Antibody replacements at a cadherin domain of human Cadherin-23

This site on a cadherin domain of human Cadherin-23 poses a problem of mixed chemistry. Its strands carry aliphatic and aromatic side chains alongside a glutamate, and its loops are rich in polar and charged groups. A binder has to cover the greasy parts while compensating any polar groups it removes from water.

The binder is an antibody Fv. Its residues are marked HC for the heavy chain or LC for the light chain, and numbering runs sequentially along each chain. All structures and outcomes here are computed, and none comes from measurement.

Target sequence: SNASYEAAILENLALGTEIVRVQAYSIDNLNQITYRFNAYTSTQAKALFKIDAITGVITVQGLVDREKGDFYTLTVVADDGGPKVDSTVKVYITVLDENDNSPRF

Starting design and initial lead: VH: QVQLQQWGAGLLKPSETLSLTCAVYGGSFTNAFLSWIRQPPGKGLEWIGEIFDLRYINYNPSLKSRVTMSVDTSKNQFSLKVSSVTAADTAVYFCARFELGRGITDVWGKGTTVTVSS VL: QSVLTQPPSASGTPGQRVSISCSGSSSNIGSTTVWWYQQLPGTAPKLLIFLNDDRPSGVPDRFSGSKSGTSASLAISGLRSEDEADYYCAARDSRDGSNVFGTGTKVTVL

Here is the predicted structure of the unmutated complex.
């Protein structure tokens, strides 16, 4: 119930920009954890986002256009090489409107 | 631990400008929503506006013409101004910070009571 | 603008389950995620539920959320006297990105 990750991005993000880092098993043990998106992650989301198998860092790899989608769910599998239950975590990404005409800094 | 401290003038006359400031201790402005929320006496919560990551601002559409939020990064503070106040602006005003990441971590100021005299 | 509609009050005895409804529209609850806040008397609100049914660290699992269509519900199982508070739902409106709060529900523990 608290294994999910939240992120928000603007639609003007440069490709390669880090969004969030997933860290599923930092405490428990073993060796090598590898990360991947599973089949429940949509084709559209896989086209826009990628995850580094070693570090768990999720980055932008496609052009994010809020008119084509303003919310994405990524289902990440953390695999420790063990025999068993898939460890998954959800990553929720909200796309904020770049053209909202309220900026003042 | 992140903490918020807020301040500003609590007693105003109609037509004046409400000005409140919120300081963020122990946290940055990145990857977080910085929000103002108000609560009239005995009533519910009303969202005023938010800033995300120093680049995105959005306001309650019913207040947008009178509200300005701003950030002073050198002081790690964000501020709210509400112009042309009336008795309807009487409320407790809260600042809040919602940090994204593994889940969401929220921190709130203690509130500032603002009264607009009749 | 639009507000999310909640019953003004709800009550139960210790140990009971209390549910609070939250009714919205297709542009808010129907399109975005629902958040719940707890406000103890005399204090600032505190996030209780985000993403319809997820809990921040430190929130006990006797608080649970659900969403169906344009409505959402917060359930408190094993009701305790410290749960006596006001509860607000909230959701983003997908049309303009604004946040909309519910009208609030006062929970009384009898």
């Amino acid at each position: 119930s608290n294994a999910s990750y939240e992120a928000a991005i603007l639609e003007n993000l440069a490709l390669g920009t880090e969004i969030v880092r997933v860290q599923a098993y930092s405490i428990d043990n073993l060796n090598q954890i590898t990360y991947r998106f599973n089949a429940y992650t949509s084709t559209q989301a896989k086209a826009l986002f990628k995850i580094d198998a070693i570090t768990g860092v999720i980055t932008v790899q496609g052009l994010v256009d809020r008119e084509k989608g303003d919310f994405y769910t990524l289902t990440v599998v953390a695999d420790d090489g063990g025999p068993k239950v898939d460890s998954t975590v959800k990553v929720y990404i909200t796309v904020l409107d770049e053209n909202d005409n309220s900026p003042r800094f | 631990q992140v903490q918020l401290q807020q301040w500003g003038a609590g007693l105003l006359k109609p037509s004046e400008t409400l000005s409140l400031t919120c300081a963020v201790y122990g946290g940055s402005f990145t990857n977080a929503f910085l929000s103002w929320i108000r609560q009239p006496p005995g009533k519910g919560l009303e969202w005023i506006g938010e800033i995300f990551d120093l680049r995105y601002i959005n306001y309650n559409p019913s207040l947008k013409s009178r509200v300005t939020m701003s950030v002073d990064t050198s002081k790690n503070q964000f501020s709210l101004k509400v112009s042309s106040v009336t008795a309807a602006d009487t409320a407790v005003y809260f600042c809040a910070r919602f940090e994204l990441g593994r889940g969401i971590t929220d921190v709130w100021g203690k509130g500032t009571t603002v009264t607009v005299s009749s | 603008q639009s507000v999310l509609t909640q019953p003004p009050s709800a009550s139960g005895t210790p140990g009971q389950r209390v549910s609070i409804s939250c009714s919205g529209s297709s542009s808010n609850i129907g399109s975005t995620t629902v958040w719940w806040y707890q406000q103890l008397p005399g204090t600032a609100p505190k996030l209780l539920i985000f993403l319809n049914d997820d809990r921040p660290s430190g929130v006990p699992d006797r608080f649970s959320g659900s969403k169906s269509g344009t409505s959402a519900s917060l359930a408190i199982s094993g009701l305790r006297s410290e749960d006596e508070a006001d509860y607000y739902c909230a959701a983003r409106d997908s049309r303009d990105g604004s946040n909309v709060f519910g009208t609030g529900t006062k929970v009384t523990v009898l």

The first mutant carries LC D54Q, replacing a CDR-L2 aspartate that hydrogen bonds to target Ser4. The prediction is a slight regression from the current lead, which stays. Glutamine only grazes target Ser1, Asn2 and Ser4. The lost bond may contribute, though contacts also shift elsewhere.

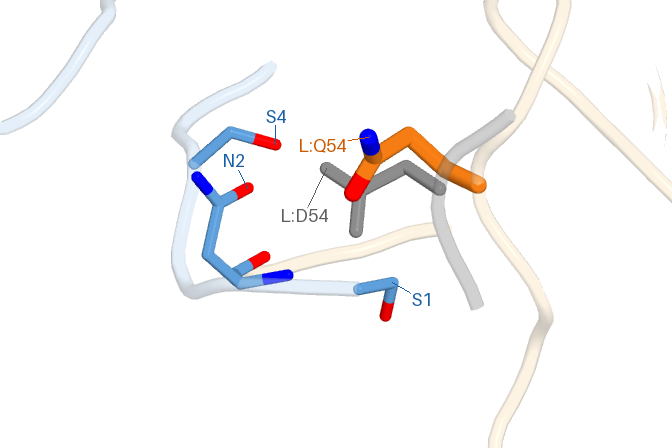
LC D54Q near target Ser1, Asn2 and Ser4, with the old side chain gray, the new one orange and target residues blue. Throughout, dashed lines are the polar contacts of just the one model drawn; the text goes by what most predictions agree on, which may be fewer bonds.

HC I57R and LC L51N together replace an isoleucine lying against target Ser102 and Pro103 and a leucine against target Glu6 and Tyr92. This mutant is predicted to bind more tightly and becomes the current lead. HC Arg57 makes a backbone hydrogen bond to target Asp100, while LC Asn51 bonds to target Glu6 and still touches Tyr92. A polar partner plausibly suits the glutamate better than leucine does, but neither replacement can take the credit alone.

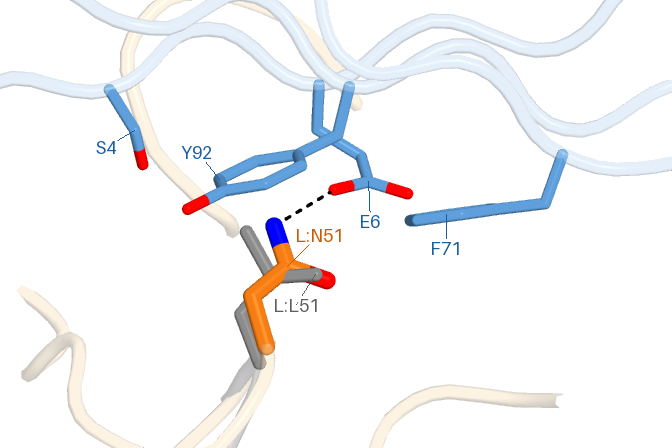
LC L51N with target Ser4, Glu6, Phe71 and Tyr92.

HC R102H replaces a CDR-H3 arginine that rests against target Tyr5 and hydrogen bonds to it. Predicted binding holds steady, and the lead is unchanged. Histidine keeps both interactions and adds bonds to target Ser1 and the Ala3 backbone, without evident benefit.

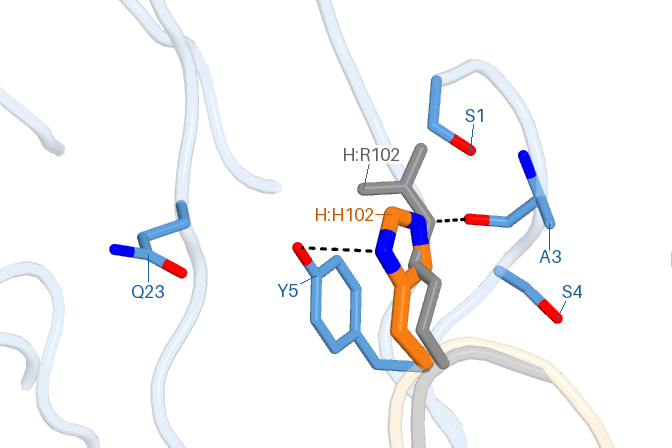
HC R102H with target Ser1, Ala3 and Tyr5.

LC T33L and LC D54Q replace a threonine touching target Phe71 and the aspartate bonded to target Ser4. Introduced into the current lead, they produce no net change in predicted binding and are dropped. Leucine reaches target Tyr92 as well as Phe71, while glutamine loses the Ser4 bond, so small effects may cancel.

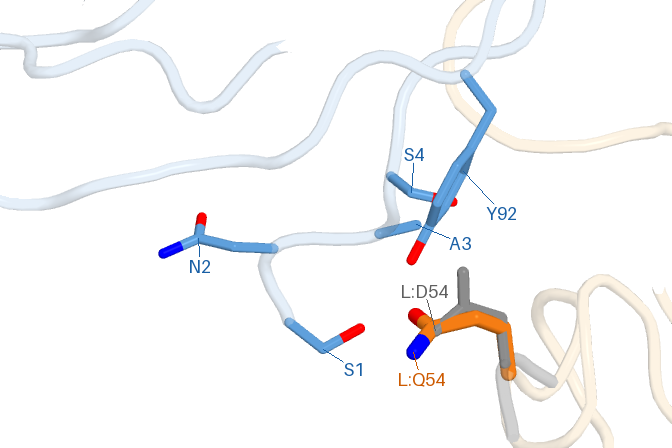
LC D54Q with target Ala3, Ser4 and Tyr92.

HC F52Y and HC R102H alter the phenylalanine on target Ala8 and Leu96 and the arginine on target Tyr5. The modelled complex seems just as tightly bound, and neither is kept. The pose shifts, with the new tyrosine bonding to the backbone of target Ala8 and the histidine to that of Ala3. These bonds may only repay the cost of displacing water.

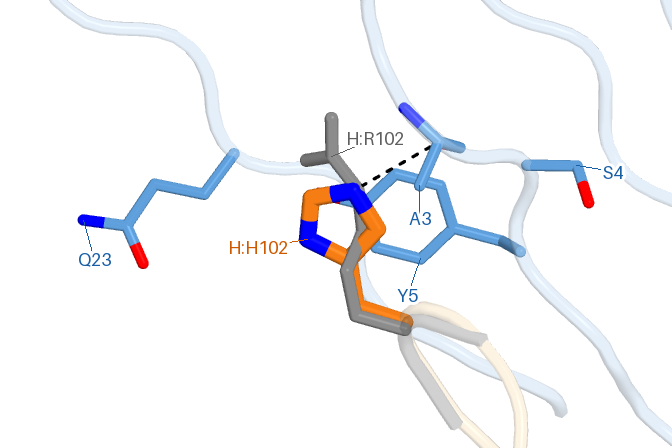
HC R102H with target Ala3, Ser4 and Tyr5.

HC R57I restores isoleucine where arginine has a backbone bond to target Asp100, and LC D54N removes the charge from the partner of target Ser4. Predicted binding is unaltered, so the lead stands. Isoleucine lies along target Asn101, Ser102 and Pro103, and asparagine keeps the Ser4 bond. Neither charge appears essential.

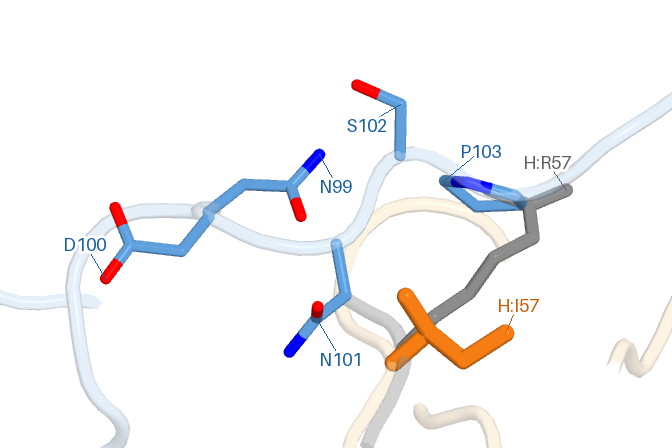
HC R57I with target Asp100, Asn101, Ser102 and Pro103.

HC R102S and LC D54Q replace the hydrogen-bond partners of target Tyr5 and Ser4. The computed result is no change from the current lead, and the pair is set aside. Serine touches Tyr5 without bonding, while glutamine this time bonds to Ser4 and the backbone of target Asn2. This end of the target seems to accept several polar arrangements.

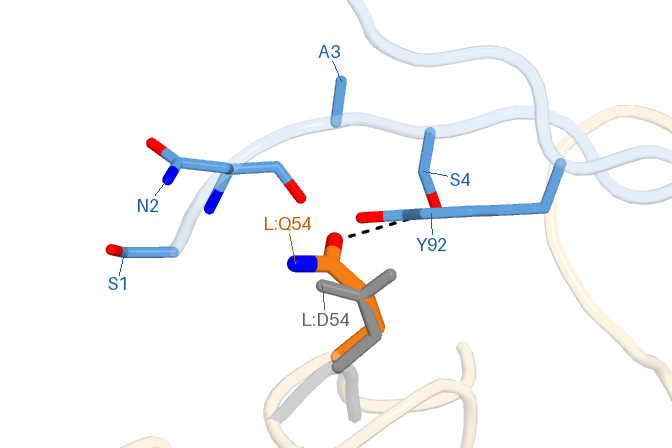
LC D54Q with target Asn2, Ala3 and Ser4.

LC D53N changes a CDR-L2 aspartate with no lasting target contact. The mutant is expected to bind about as tightly as the current lead and is not adopted. Asparagine also finds no regular partner. Neighbouring LC Asp54 loses its bond to target Ser4, suggesting that this bond is worth little.

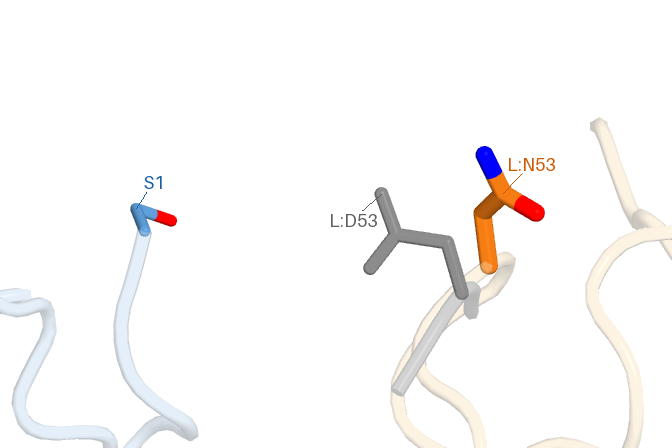
LC D53N with target Ser1.

HC F52W enlarges the ring on target Ala8 and Leu96, and HC R57K replaces the arginine with the backbone bond to target Asp100. Predicted binding is steady, and the lead stays. Tryptophan covers the same residues, while lysine only brushes target Asp100 and Asn101. The hydrophobic patch appears to tolerate different aromatic rings.

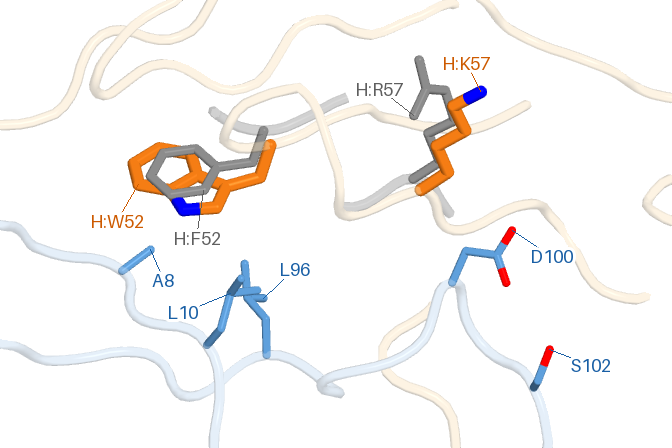
HC F52W and HC R57K with target Ala8, Leu10, Leu96 and Asp100.

HC I104N replaces a CDR-H3 isoleucine pressed against target Glu6. It produces a predicted gain in binding and joins the lead. Asparagine hydrogen bonds to Glu6, probably compensating the carboxylate for lost water as a hydrocarbon cannot. LC Thr32, Thr33 and Trp35 also gain contact with target Phe71, Tyr92 and Glu6, respectively.

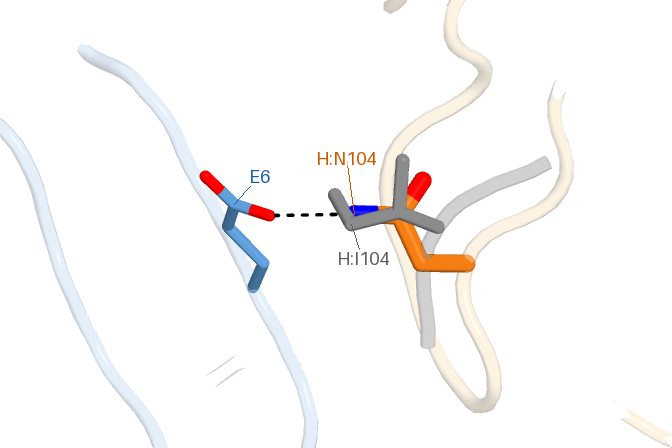
HC I104N with target Glu6.

LC T33F replaces the threonine now lying against target Phe71 and Tyr92. The modelled complex seems far more loosely bound, and threonine stays. Phenylalanine touches the same rings, but CDR-H3 loses hydrogen bonds to the target backbone at Ser4 and Gln23. Since leucine is tolerated in an earlier pairing, the bulkier, rigid ring may be pushing the binder out of register.

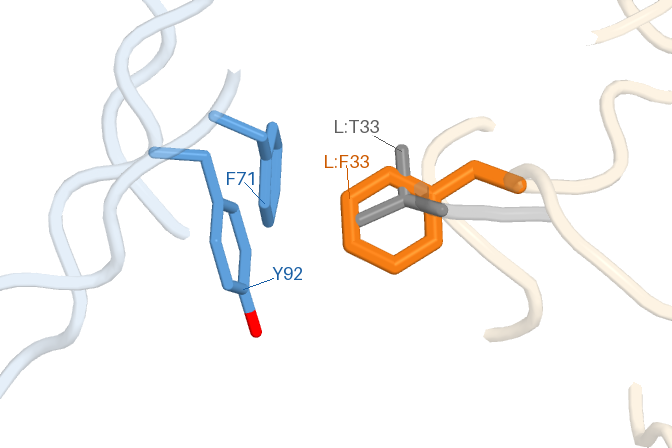
LC T33F with target Phe71 and Tyr92.

HC N58T changes a CDR-H2 asparagine that has no persistent target contact. Predicted binding is greatly reduced, and the mutant is discarded. It cannot be placed reliably on the target, so contacts do not explain the loss.

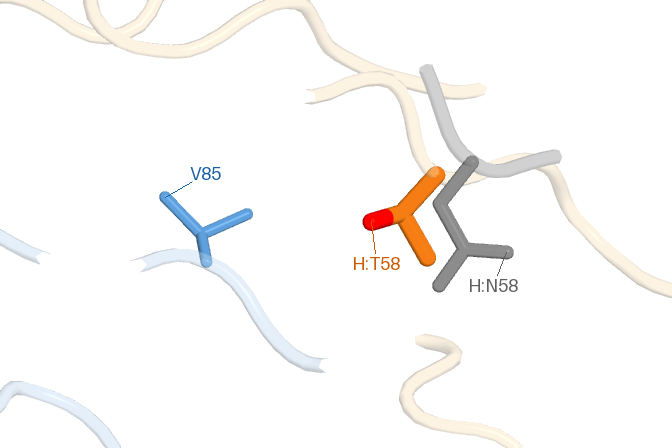
HC N58T with target Val85, the old binder laid onto the new pose.

HC R102P replaces the arginine that here engages target Tyr5 and bonds to the backbone of target Gln23. The prediction is a regression from the current lead, which stays. Proline still touches Tyr5, but the flanking HC Gly101 and Gly103 lose their backbone bonds to target Glu6 and Ser4. Given the tolerance for histidine and serine, proline's constrained backbone is the likely cause.

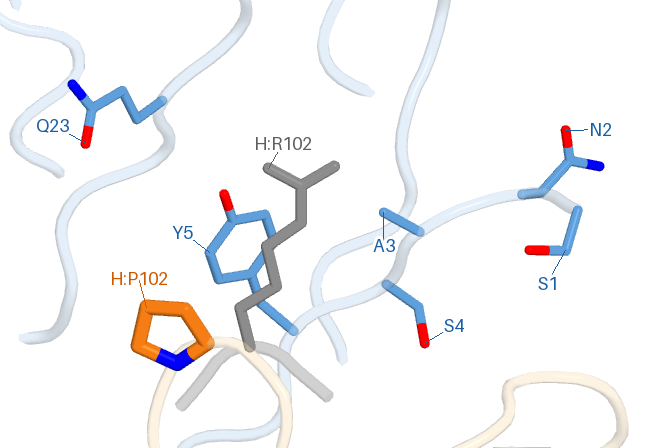
HC R102P with target Ser4, Tyr5 and Gln23.

HC Y56M and LC T32A replace a tyrosine on target Leu10 and Leu96 and a threonine on target Phe71. The mutant is predicted to bind far less tightly and is dropped. No trustworthy pose emerges. Poorer hydrophobic cover is a possible cause, but the two replacements cannot be separated.

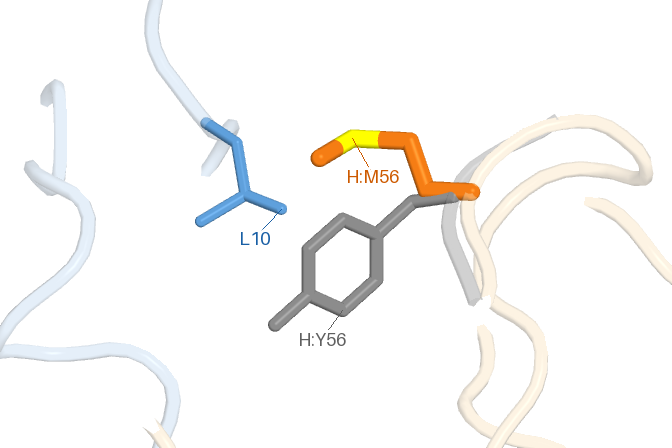
HC Y56M with target Leu10, the old binder laid onto the new pose.

LC G97S adds a side chain to a CDR-L3 glycine that skims target Arg66. Predicted binding improves, and this mutant becomes the lead. Serine hydrogen bonds to Arg66, while LC Arg95 loses its backbone bond to that residue. The hydroxyl may be the better-placed acceptor.

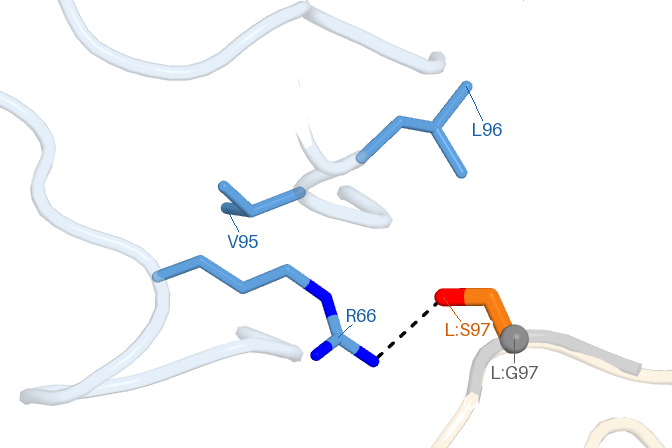
LC G97S with target Arg66, Val95 and Leu96.

HC R102Q and LC T32H replace the arginine, now simply resting on target Tyr5, and the threonine against target Phe71. Together they produce a predicted gain in binding and are carried forward. Glutamine bonds to target Tyr5 and the Ala3 backbone, and histidine keeps the Phe71 contact while bonding to target Asp70. LC Ser94 also bonds to Asp70, and LC Arg92 meets target Thr94. Better polar pairing at either site could explain the gain.

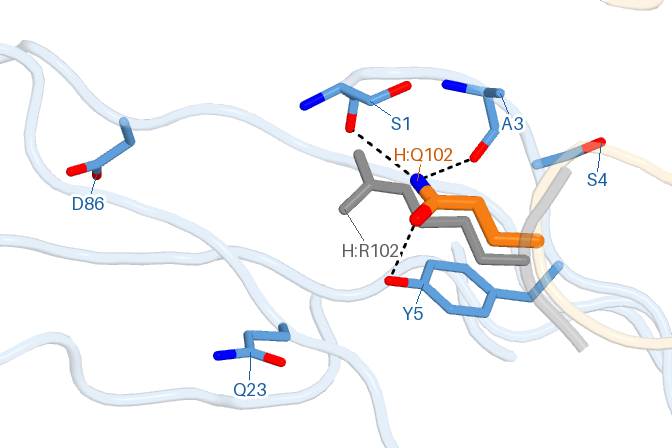
HC R102Q with target Ala3, Ser4 and Tyr5.

LC S94H replaces a serine that bonds to target Asp70 and, through its backbone, to target Arg66. The modelled complex seems just as tightly bound, and serine stays. Histidine keeps the backbone bond but loses Asp70, a loss that may be minor or offset by new HC contacts with target Asp100 and Arg104.

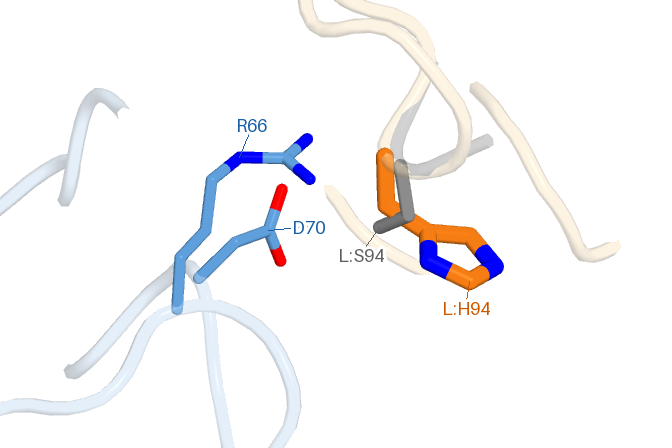
LC S94H with target Arg66 and Asp70.

The best design overall carries HC I57R, R102Q and I104N with LC T32H, L51N and G97S. It is predicted to bind far better than the start, and its interface is modelled with confidence. In this model HC Arg57 forms a salt bridge with target Asp100, LC Asn51 bonds to target Ser4 instead of Glu6, and LC Ser97 shows no steady contact, so individual bonds deserve caution.

Final design: VH: QVQLQQWGAGLLKPSETLSLTCAVYGGSFTNAFLSWIRQPPGKGLEWIGEIFDLRYRNYNPSLKSRVTMSVDTSKNQFSLKVSSVTAADTAVYFCARFELGQGNTDVWGKGTTVTVSS VL: QSVLTQPPSASGTPGQRVSISCSGSSSNIGSHTVWWYQQLPGTAPKLLIFNNDDRPSGVPDRFSGSKSGTSASLAISGLRSEDEADYYCAARDSRDSSNVFGTGTKVTVL

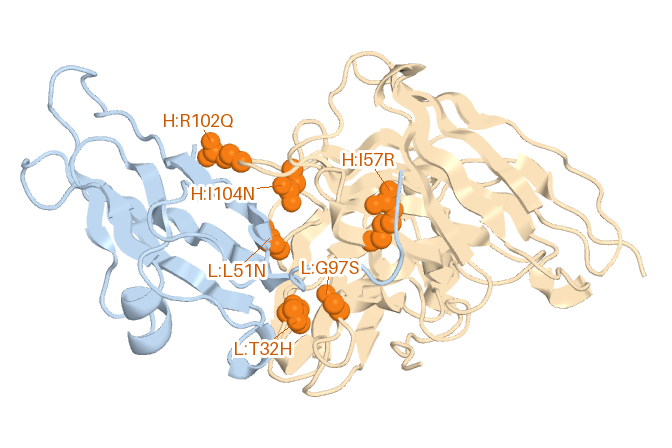
The final complex, with the target pale blue, the binder pale orange and side chains that differ from the start as orange spheres.

The predictions favor keeping aromatic cover over target Ala8, Leu10 and Leu96, supplied by HC Phe33, Phe52 and Tyr56. They also favor a CDR-H3 that lays HC Leu100 along the target strand and pairs the HC Gly101 and Gly103 backbones with target Glu6 and Ser4. Near Glu6 they prefer a small amide to a hydrocarbon, most clearly at HC position 104 and possibly at LC position 51. Around the edges they favor hydrogen-bonding side chains: serine at LC position 97 and, as a pair, glutamine at HC position 102 with histidine at LC position 32.

The predictions disfavor proline at HC position 102, phenylalanine at LC position 33, threonine at HC position 58, and HC Y56M combined with LC T32A. Extra contacts alone often leave predicted binding unchanged.